A binder has to pay for the water it strips from a protein surface, and this is difficult where exposed hydrophobic side chains lie among charged and polar ones. The target, a Rieske domain-containing protein from Cytophagales, presents such a mixture on its strands and loops, and the binder is a nanobody. All structures and binding effects here are predictions from modelled interfaces, not measurements.

Target sequence: MEEIILFNNRVQLMEQVKERSIVTIAIGPKKYCLTRVGEDVFVFESKCPHFDHPMNDAKVSPLGKVTCTWHNYQFDLNHGKETENRCRSLKTRKAYWNPSGQLAVQL

Starting nanobody: QVQLQESGGGLVQAGGSLRLSCAASGNSVSSYNIGWYRQAPGKEREFVAAIYRSGSTFYADSVKGRFTISRDNAKNTVYLQMNSLKPEDTAVYYCASSGGDYWGQGTQVTVSS

Predicted structure:
Amino acid sequence: MEEIILFNNRVQLMEQVKERSIVTIAIGPKKYCLTRVGEDVFVFESKCPHFDHPMNDAKVSPLGKVTCTWHNYQFDLNHGKETENRCRSLKTRKAYWNPSGQLAVQL
Amino acid sequence: QVQLQESGGGLVQAGGSLRLSCAASGNSVSSYNIGWYRQAPGKEREFVAAIYRSGSTFYADSVKGRFTISRDNAKNTVYLQMNSLKPEDTAVYYCASSGGDYWGQGTQVTVSS
């Protein structure tokens, strides 16, 4: 499995990704959203499961819930589950700190 | 869904300490981000502290250095240790999870001067 390096260390992540801001990343041929809540990083699909609204303008709460701005559906970024079970889960990817201290995701 | 119940509030003099509990049932507290919000009369509900699934913590600036959030997975409970309490900490405190859109009754904390 190929490992994709997203950030070289925690300091770089915190300087380049503001608390609860959303950035777009590529993992292979697909684009994803990335956010952080404190030091925890979340990677999720770029379209809302409800009606495919772009998630790059979504709102992230201090507890790591992301809210789509169109119909205000909320998803728990740990597992992607919508908080009222009204639609399918938001797809997530696991980001991790590798032995070299870099933030990575599997291709 | 995880269900959460707050407890441990009370009346305390300024400078005192109090520990709040957020007991969970259904799912494990370790599967979610769990945190505390508070609401004083006539004010909006505000974030206080969170403990994340990873074990990392995050605090509002107004409570940093005075409050400590912790998690006991065996008791399925999250705690908020509140030290050096001030009258402005007076509020109803609510615990919440990343997996729900639910607010309980909360627990009242009153700090007298």

Positions run sequentially along each chain, without antibody numbering. Edits are always in the nanobody, and each variant is made from and compared with the current lead, initially the starting design.

## Variant 1: position 98

The edit is S to G at position 98, in CDR3, where serine rests against target L63 and hydrogen-bonds to target D76. It is predicted to impair binding severely. No reliable pose emerges, probably because glycine lacks the hydroxyl and loosens the loop.

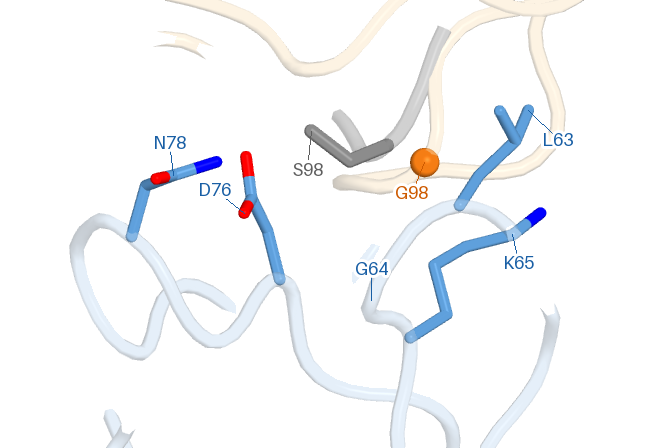
S to G at position 98, overlaid on the lead's pose near target L63 and D76, with the old side chain gray, the new residue orange and target residues blue. Only one of the repeated predictions is pictured each time, with dashes for its possible hydrogen bonds; some don't hold up in repeat predictions, and the text doesn't count them.

## Variant 2: position 56

CDR2 receives S to K at position 56, replacing a hydrogen bond partner of target D40. This is a much poorer predicted binder, with no settled pose. Lysine complements the aspartate's charge but may be too long to fit.

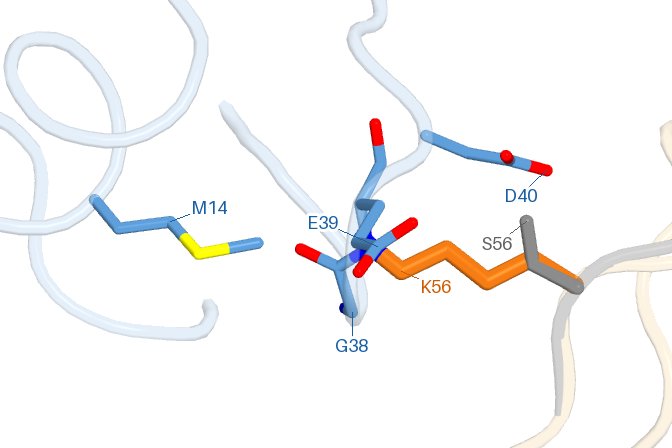
S to K at position 56, overlaid on the lead's pose beside target E39 and D40.

## Variant 3: position 98

S to N at position 98 puts an amide where serine meets target L63 and D76. The modelled interface deteriorates sharply, leaving the pose uncertain. Hydrogen-bonding ability alone seems insufficient, and serine's compactness may matter too.

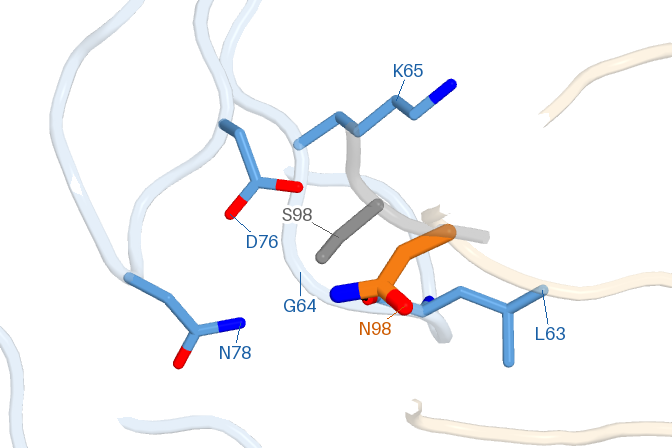
S to N at position 98, near target L63, K65 and D76.

## Variant 4: position 101

The edit is D to N at position 101, in CDR3, where aspartate lies close to the like charge of target E84. It is predicted to improve binding. Asparagine hydrogen-bonds to E84, and relief of repulsion is the likely benefit. Elsewhere, binder S98 now packs against target D76, while binder S56 loses its bond to target D40 and binder F58 eases away from target E19. This variant becomes the current lead.

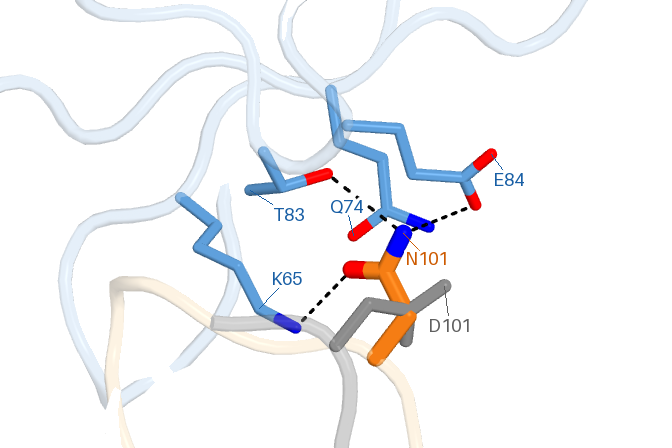
D to N at position 101, near target K65 and E84.

## Variant 5: positions 33 and 99

N to D at position 33 accompanies G to Q at position 99. In CDR1, N33 lies against target L63 and hydrogen-bonds to its backbone and to target N78; G99, in CDR3, grazes target D76 and T83. The pair is expected to reduce affinity greatly, and no dependable pose results. Burying a charge or crowding CDR3 could be responsible.

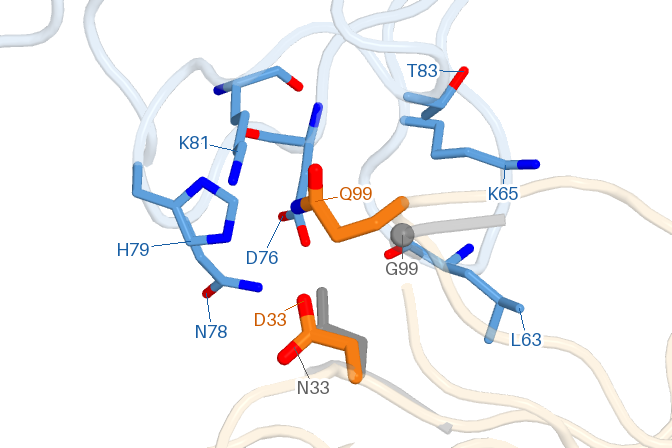
N to D at position 33 and G to Q at position 99, overlaid on the lead's pose near target L63, D76 and N78.

## Variant 6: positions 33 and 58

This variant combines N to L at position 33, the partner of target L63 and N78, with F to L at position 58, a CDR2 residue that brushes target E19. Together they are predicted to be very harmful, and the pose is unresolved. Leucine cannot make asparagine's side-chain hydrogen bonds, though the second edit may contribute.

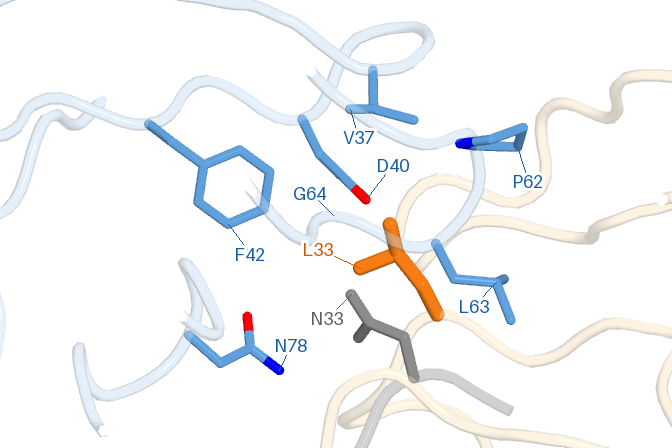
N to L at position 33, near target L63 and N78.

## Variant 7: position 101

N to L at position 101 replaces the amide bonded to target E84. The variant is a far poorer predicted binder, without a credible pose. A hydrophobic group probably suits this charged neighborhood badly.

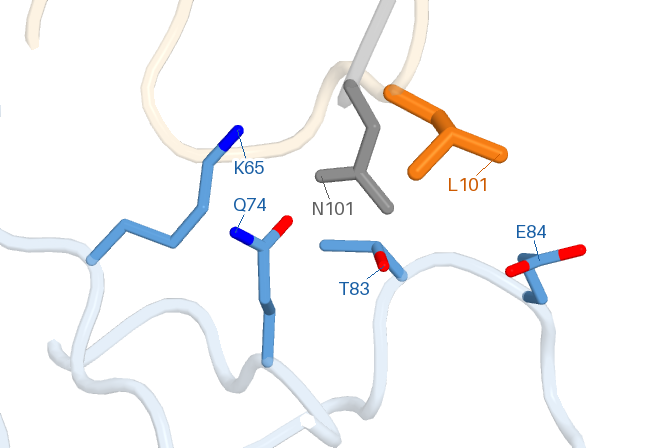
N to L at position 101, near target K65 and E84.

## Variant 8: position 98

S to I at position 98 introduces a branched side chain where serine touches target L63 and bonds to target D76. Predicted binding is strongly impaired, and no clear pose is found. Isoleucine could suit L63, but likely crowds D76 while offering it no hydrogen bond.

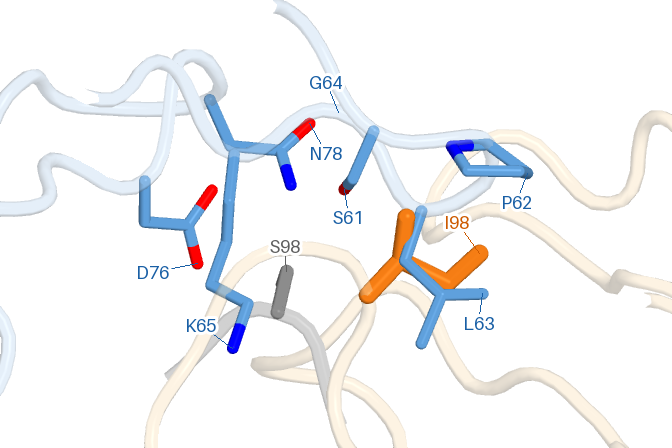
S to I at position 98, overlaid on the lead's pose near target L63 and D76.

## Variant 9: position 98

S to Y at position 98 exchanges the small hydroxyl-bearing residue beside target L63 and D76 for an aromatic one. The modelled interface deteriorates badly, with no trustworthy pose. The ring presumably needs too much room and carries its hydroxyl too far out.

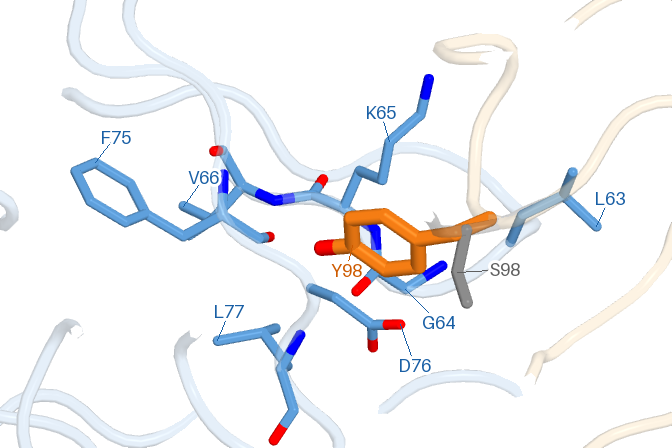
S to Y at position 98, overlaid on the lead's pose near target L63, F75 and D76.

## Variant 10: positions 53 and 54

The CDR2 edits are R to H at position 53, which leans on target N78, and S to H at position 54, which hydrogen-bonds to target D40. They are expected to reduce affinity sharply. The pose is uncertain, and either ring might fit poorly.

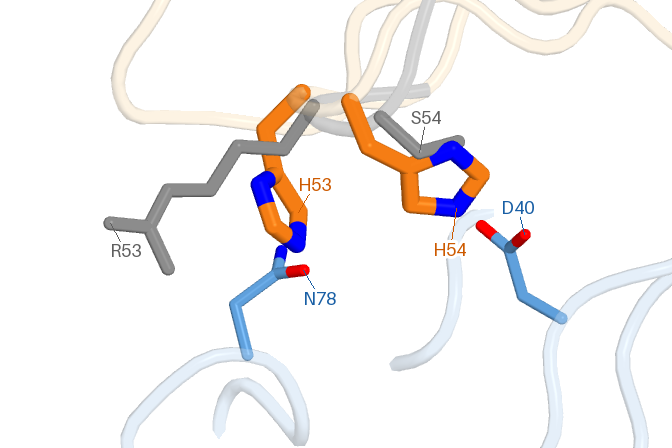
R to H at position 53 and S to H at position 54, overlaid on the lead's pose near target D40 and N78.

## Variant 11: position 101

N to S at position 101 shortens the residue bonded to target E84. It is predicted to be harmless, without clear gain, so the current lead stays. Serine only skims target K65, Q74, T83 and E84, suggesting that being neutral and polar matters more here than the hydrogen bond.

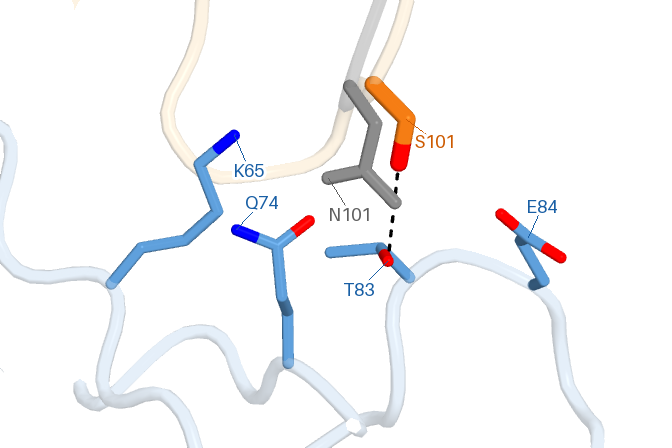
N to S at position 101, near target K65, Q74, T83 and E84.

## Variant 12: position 54

S to T at position 54 adds a methyl group to the serine bonded to target D40. This is predicted to impair binding severely, and no firm pose remains. Since the hydroxyl survives, branching may disturb its orientation or the loop's shape.

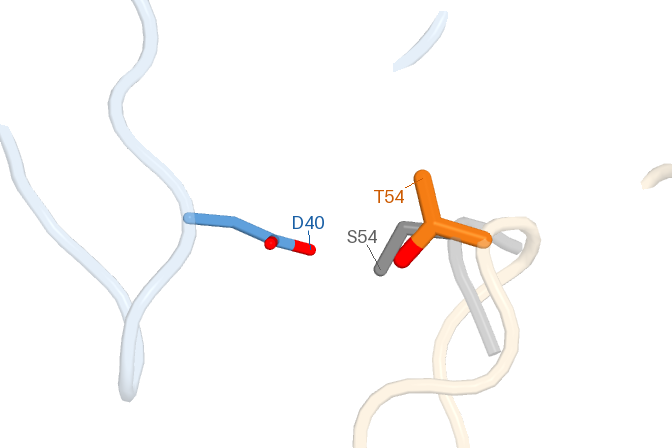
S to T at position 54, overlaid on the lead's pose beside target D40.

## Variant 13: positions 32 and 35

CDR1 receives Y to K at position 32 and G to K at position 35. The tyrosine lightly touches target D76, N78 and H79, and the glycine grazes target L63. The result is a much poorer predicted binder with no reliable pose. Lysine may crowd L63, but the edits' effects cannot be separated.

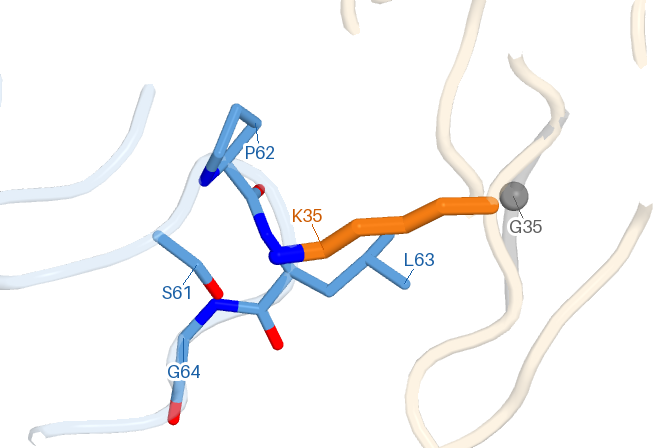
G to K at position 35, overlaid on the lead's pose near target P62 and L63.

## Variant 14: positions 53 and 101

R to G at position 53, which rests on target N78, joins N to L at position 101, the partner of target E84. The modelled interface deteriorates. The nanobody adopts a different pose, with G53 making no lasting contact and L101 lying against target V23 and I25. Leucine apparently finds more hydrophobic surroundings, without matching the current lead.

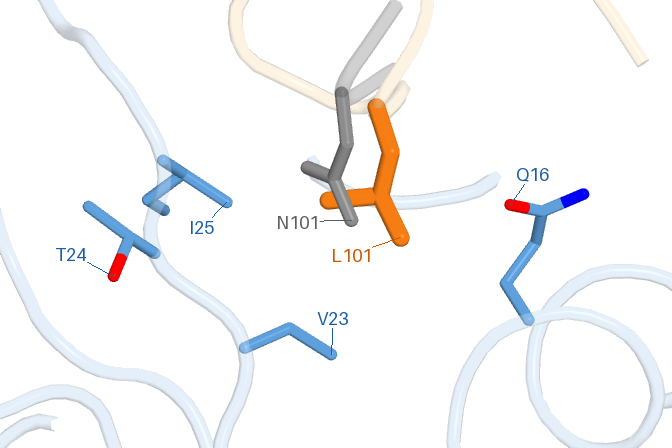
N to L at position 101, with the old binder overlaid on the new pose near target V23 and I25.

## Variant 15: position 31

The edit is S to V at position 31, a CDR1 residue just reaching target H79. Predicted binding is essentially unchanged, and the current lead is kept. Valine only brushes target N78 and H79, probably too peripheral to matter, although binder N101 gains a hydrogen bond to target Q74.

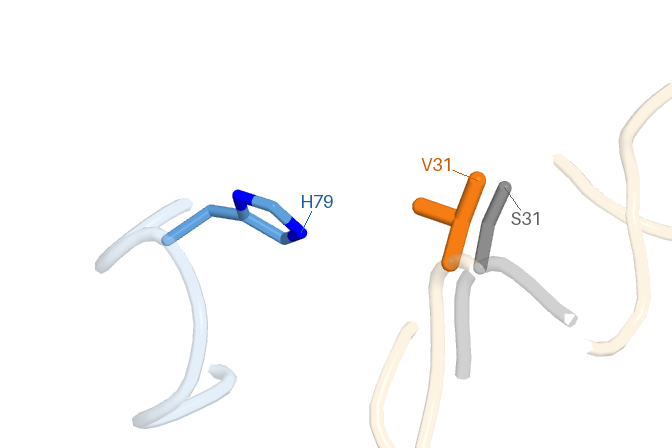
S to V at position 31, beside target H79.

## Variant 16: positions 53 and 54

R to Y at position 53 and S to V at position 54 replace the residues contacting target N78 and D40, respectively. The pair is predicted to be very harmful, leaving no convincing pose. Valine branches like threonine and lacks a hydroxyl, which could suffice whatever tyrosine does.

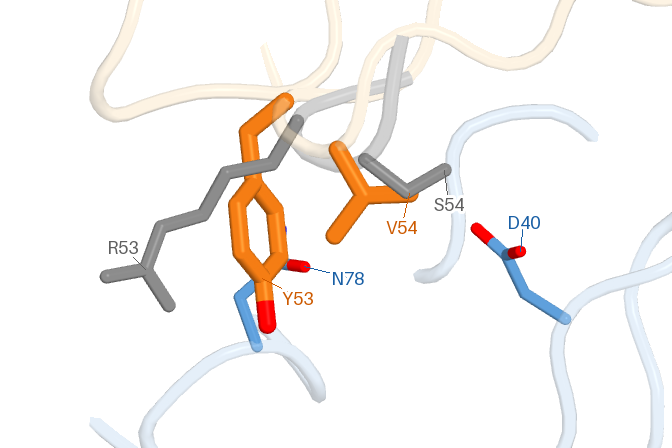
R to Y at position 53 and S to V at position 54, overlaid on the lead's pose near target D40 and N78.

## Variant 17: positions 52 and 56

Y to H at position 52 comes with S to L at position 56. In CDR2, Y52 packs against target V37 and hydrogen-bonds to the backbone of target P62, while S56 grazes target D40. The edits are expected to reduce affinity greatly, and the pose is unsettled. Histidine may be too polar for V37, or leucine too bulky beside D40.

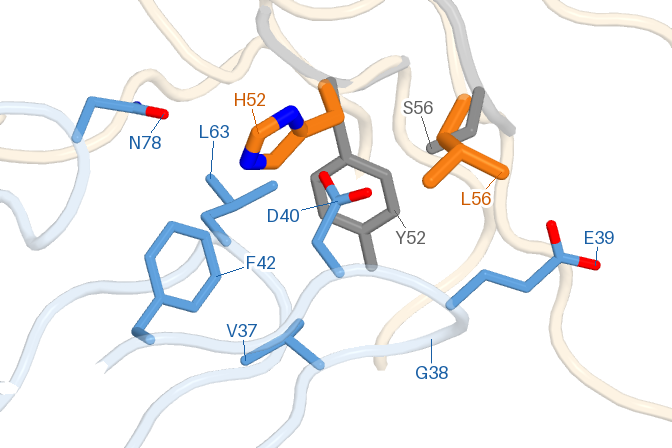
Y to H at position 52 and S to L at position 56, overlaid on the lead's pose near target V37 and D40.

## Variant 18: positions 32 and 52

Y to W at position 32 is paired with Y to F at position 52. The first tyrosine skims target D76, N78 and H79; the second contacts target V37 and bonds to the P62 backbone. The modelled interface improves greatly.

W32 lies against target D76, H79 and K81. F52 gives up the hydrogen bond but nestles among target V37, D40, F42, P62, L63 and G64. Binder S56 regains its bond to target D40, and binder F58 settles against target V37 and G38, while binder Y37 and S98 stop packing on target L63. Tryptophan's broader face and phenylalanine's easier burial may both help, though neither is tested alone. Both edits enter the current lead.

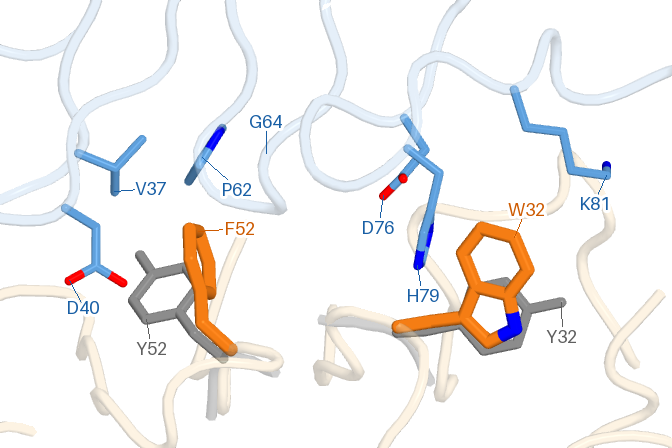
Y to W at position 32 and Y to F at position 52, near target V37, P62, H79 and K81.

## Variant 19: positions 53 and 100

R to I at position 53, which packs against target N78, accompanies G to N at position 100, in CDR3, whose backbone hydrogen-bonds to target K65. This is a better predicted binder. Both contacts persist, and the backbone of binder S31 gains a hydrogen bond to target H79, while binder N101 loses its bond to target E84. These contacts do not clearly explain the gain or credit either edit. Both are carried forward.

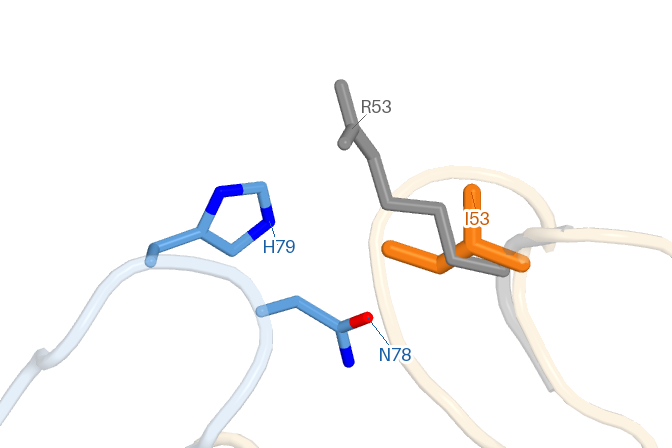
R to I at position 53, near target N78 and H79.

## What the target wants

Variant 19 is the best design overall, a far better predicted binder than the start, with a confidently modelled interface. It carries W32, F52, I53, N100 and N101.

Final nanobody: QVQLQESGGGLVQAGGSLRLSCAASGNSVSSWNIGWYRQAPGKEREFVAAIFISGSTFYADSVKGRFTISRDNAKNTVYLQMNSLKPEDTAVYYCASSGNNYWGQGTQVTVSS

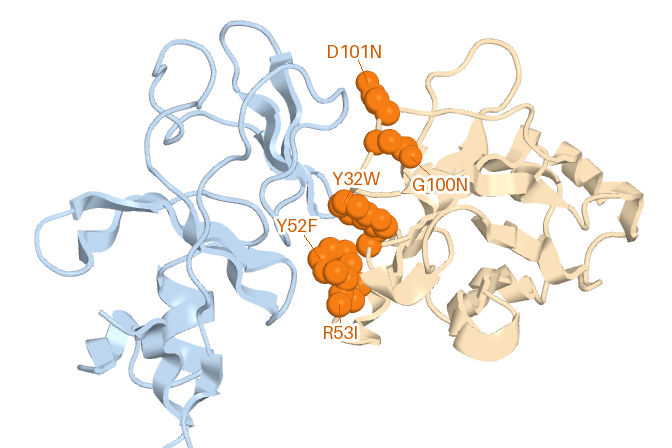
The final complex, with the target pale blue, the binder pale orange and side chains that differ from the start as orange spheres.

The predictions favor aromatic packing alongside compact polar contacts. Binder F52 covers the largely hydrophobic patch around target V37, F42, P62 and L63, flanked by F58 and framework F47, while binder W32 covers target H79 and K81. Serine is favored at binder positions 54 and 56, facing target D40, and at 98, facing target D76. Binder N33 bonds to target L63 and N78, though its replacements are tested only in pairs. Position 53 can meet target N78 without a positive charge, and the CDR3 backbone at 99 and 100 bonds to target K81 and K65. Position 101 does best neutral and polar.

The predictions argue against aspartate or leucine near target E84, against enlarging the three serines even to offer an opposite charge, and against trimming binder S98 to glycine.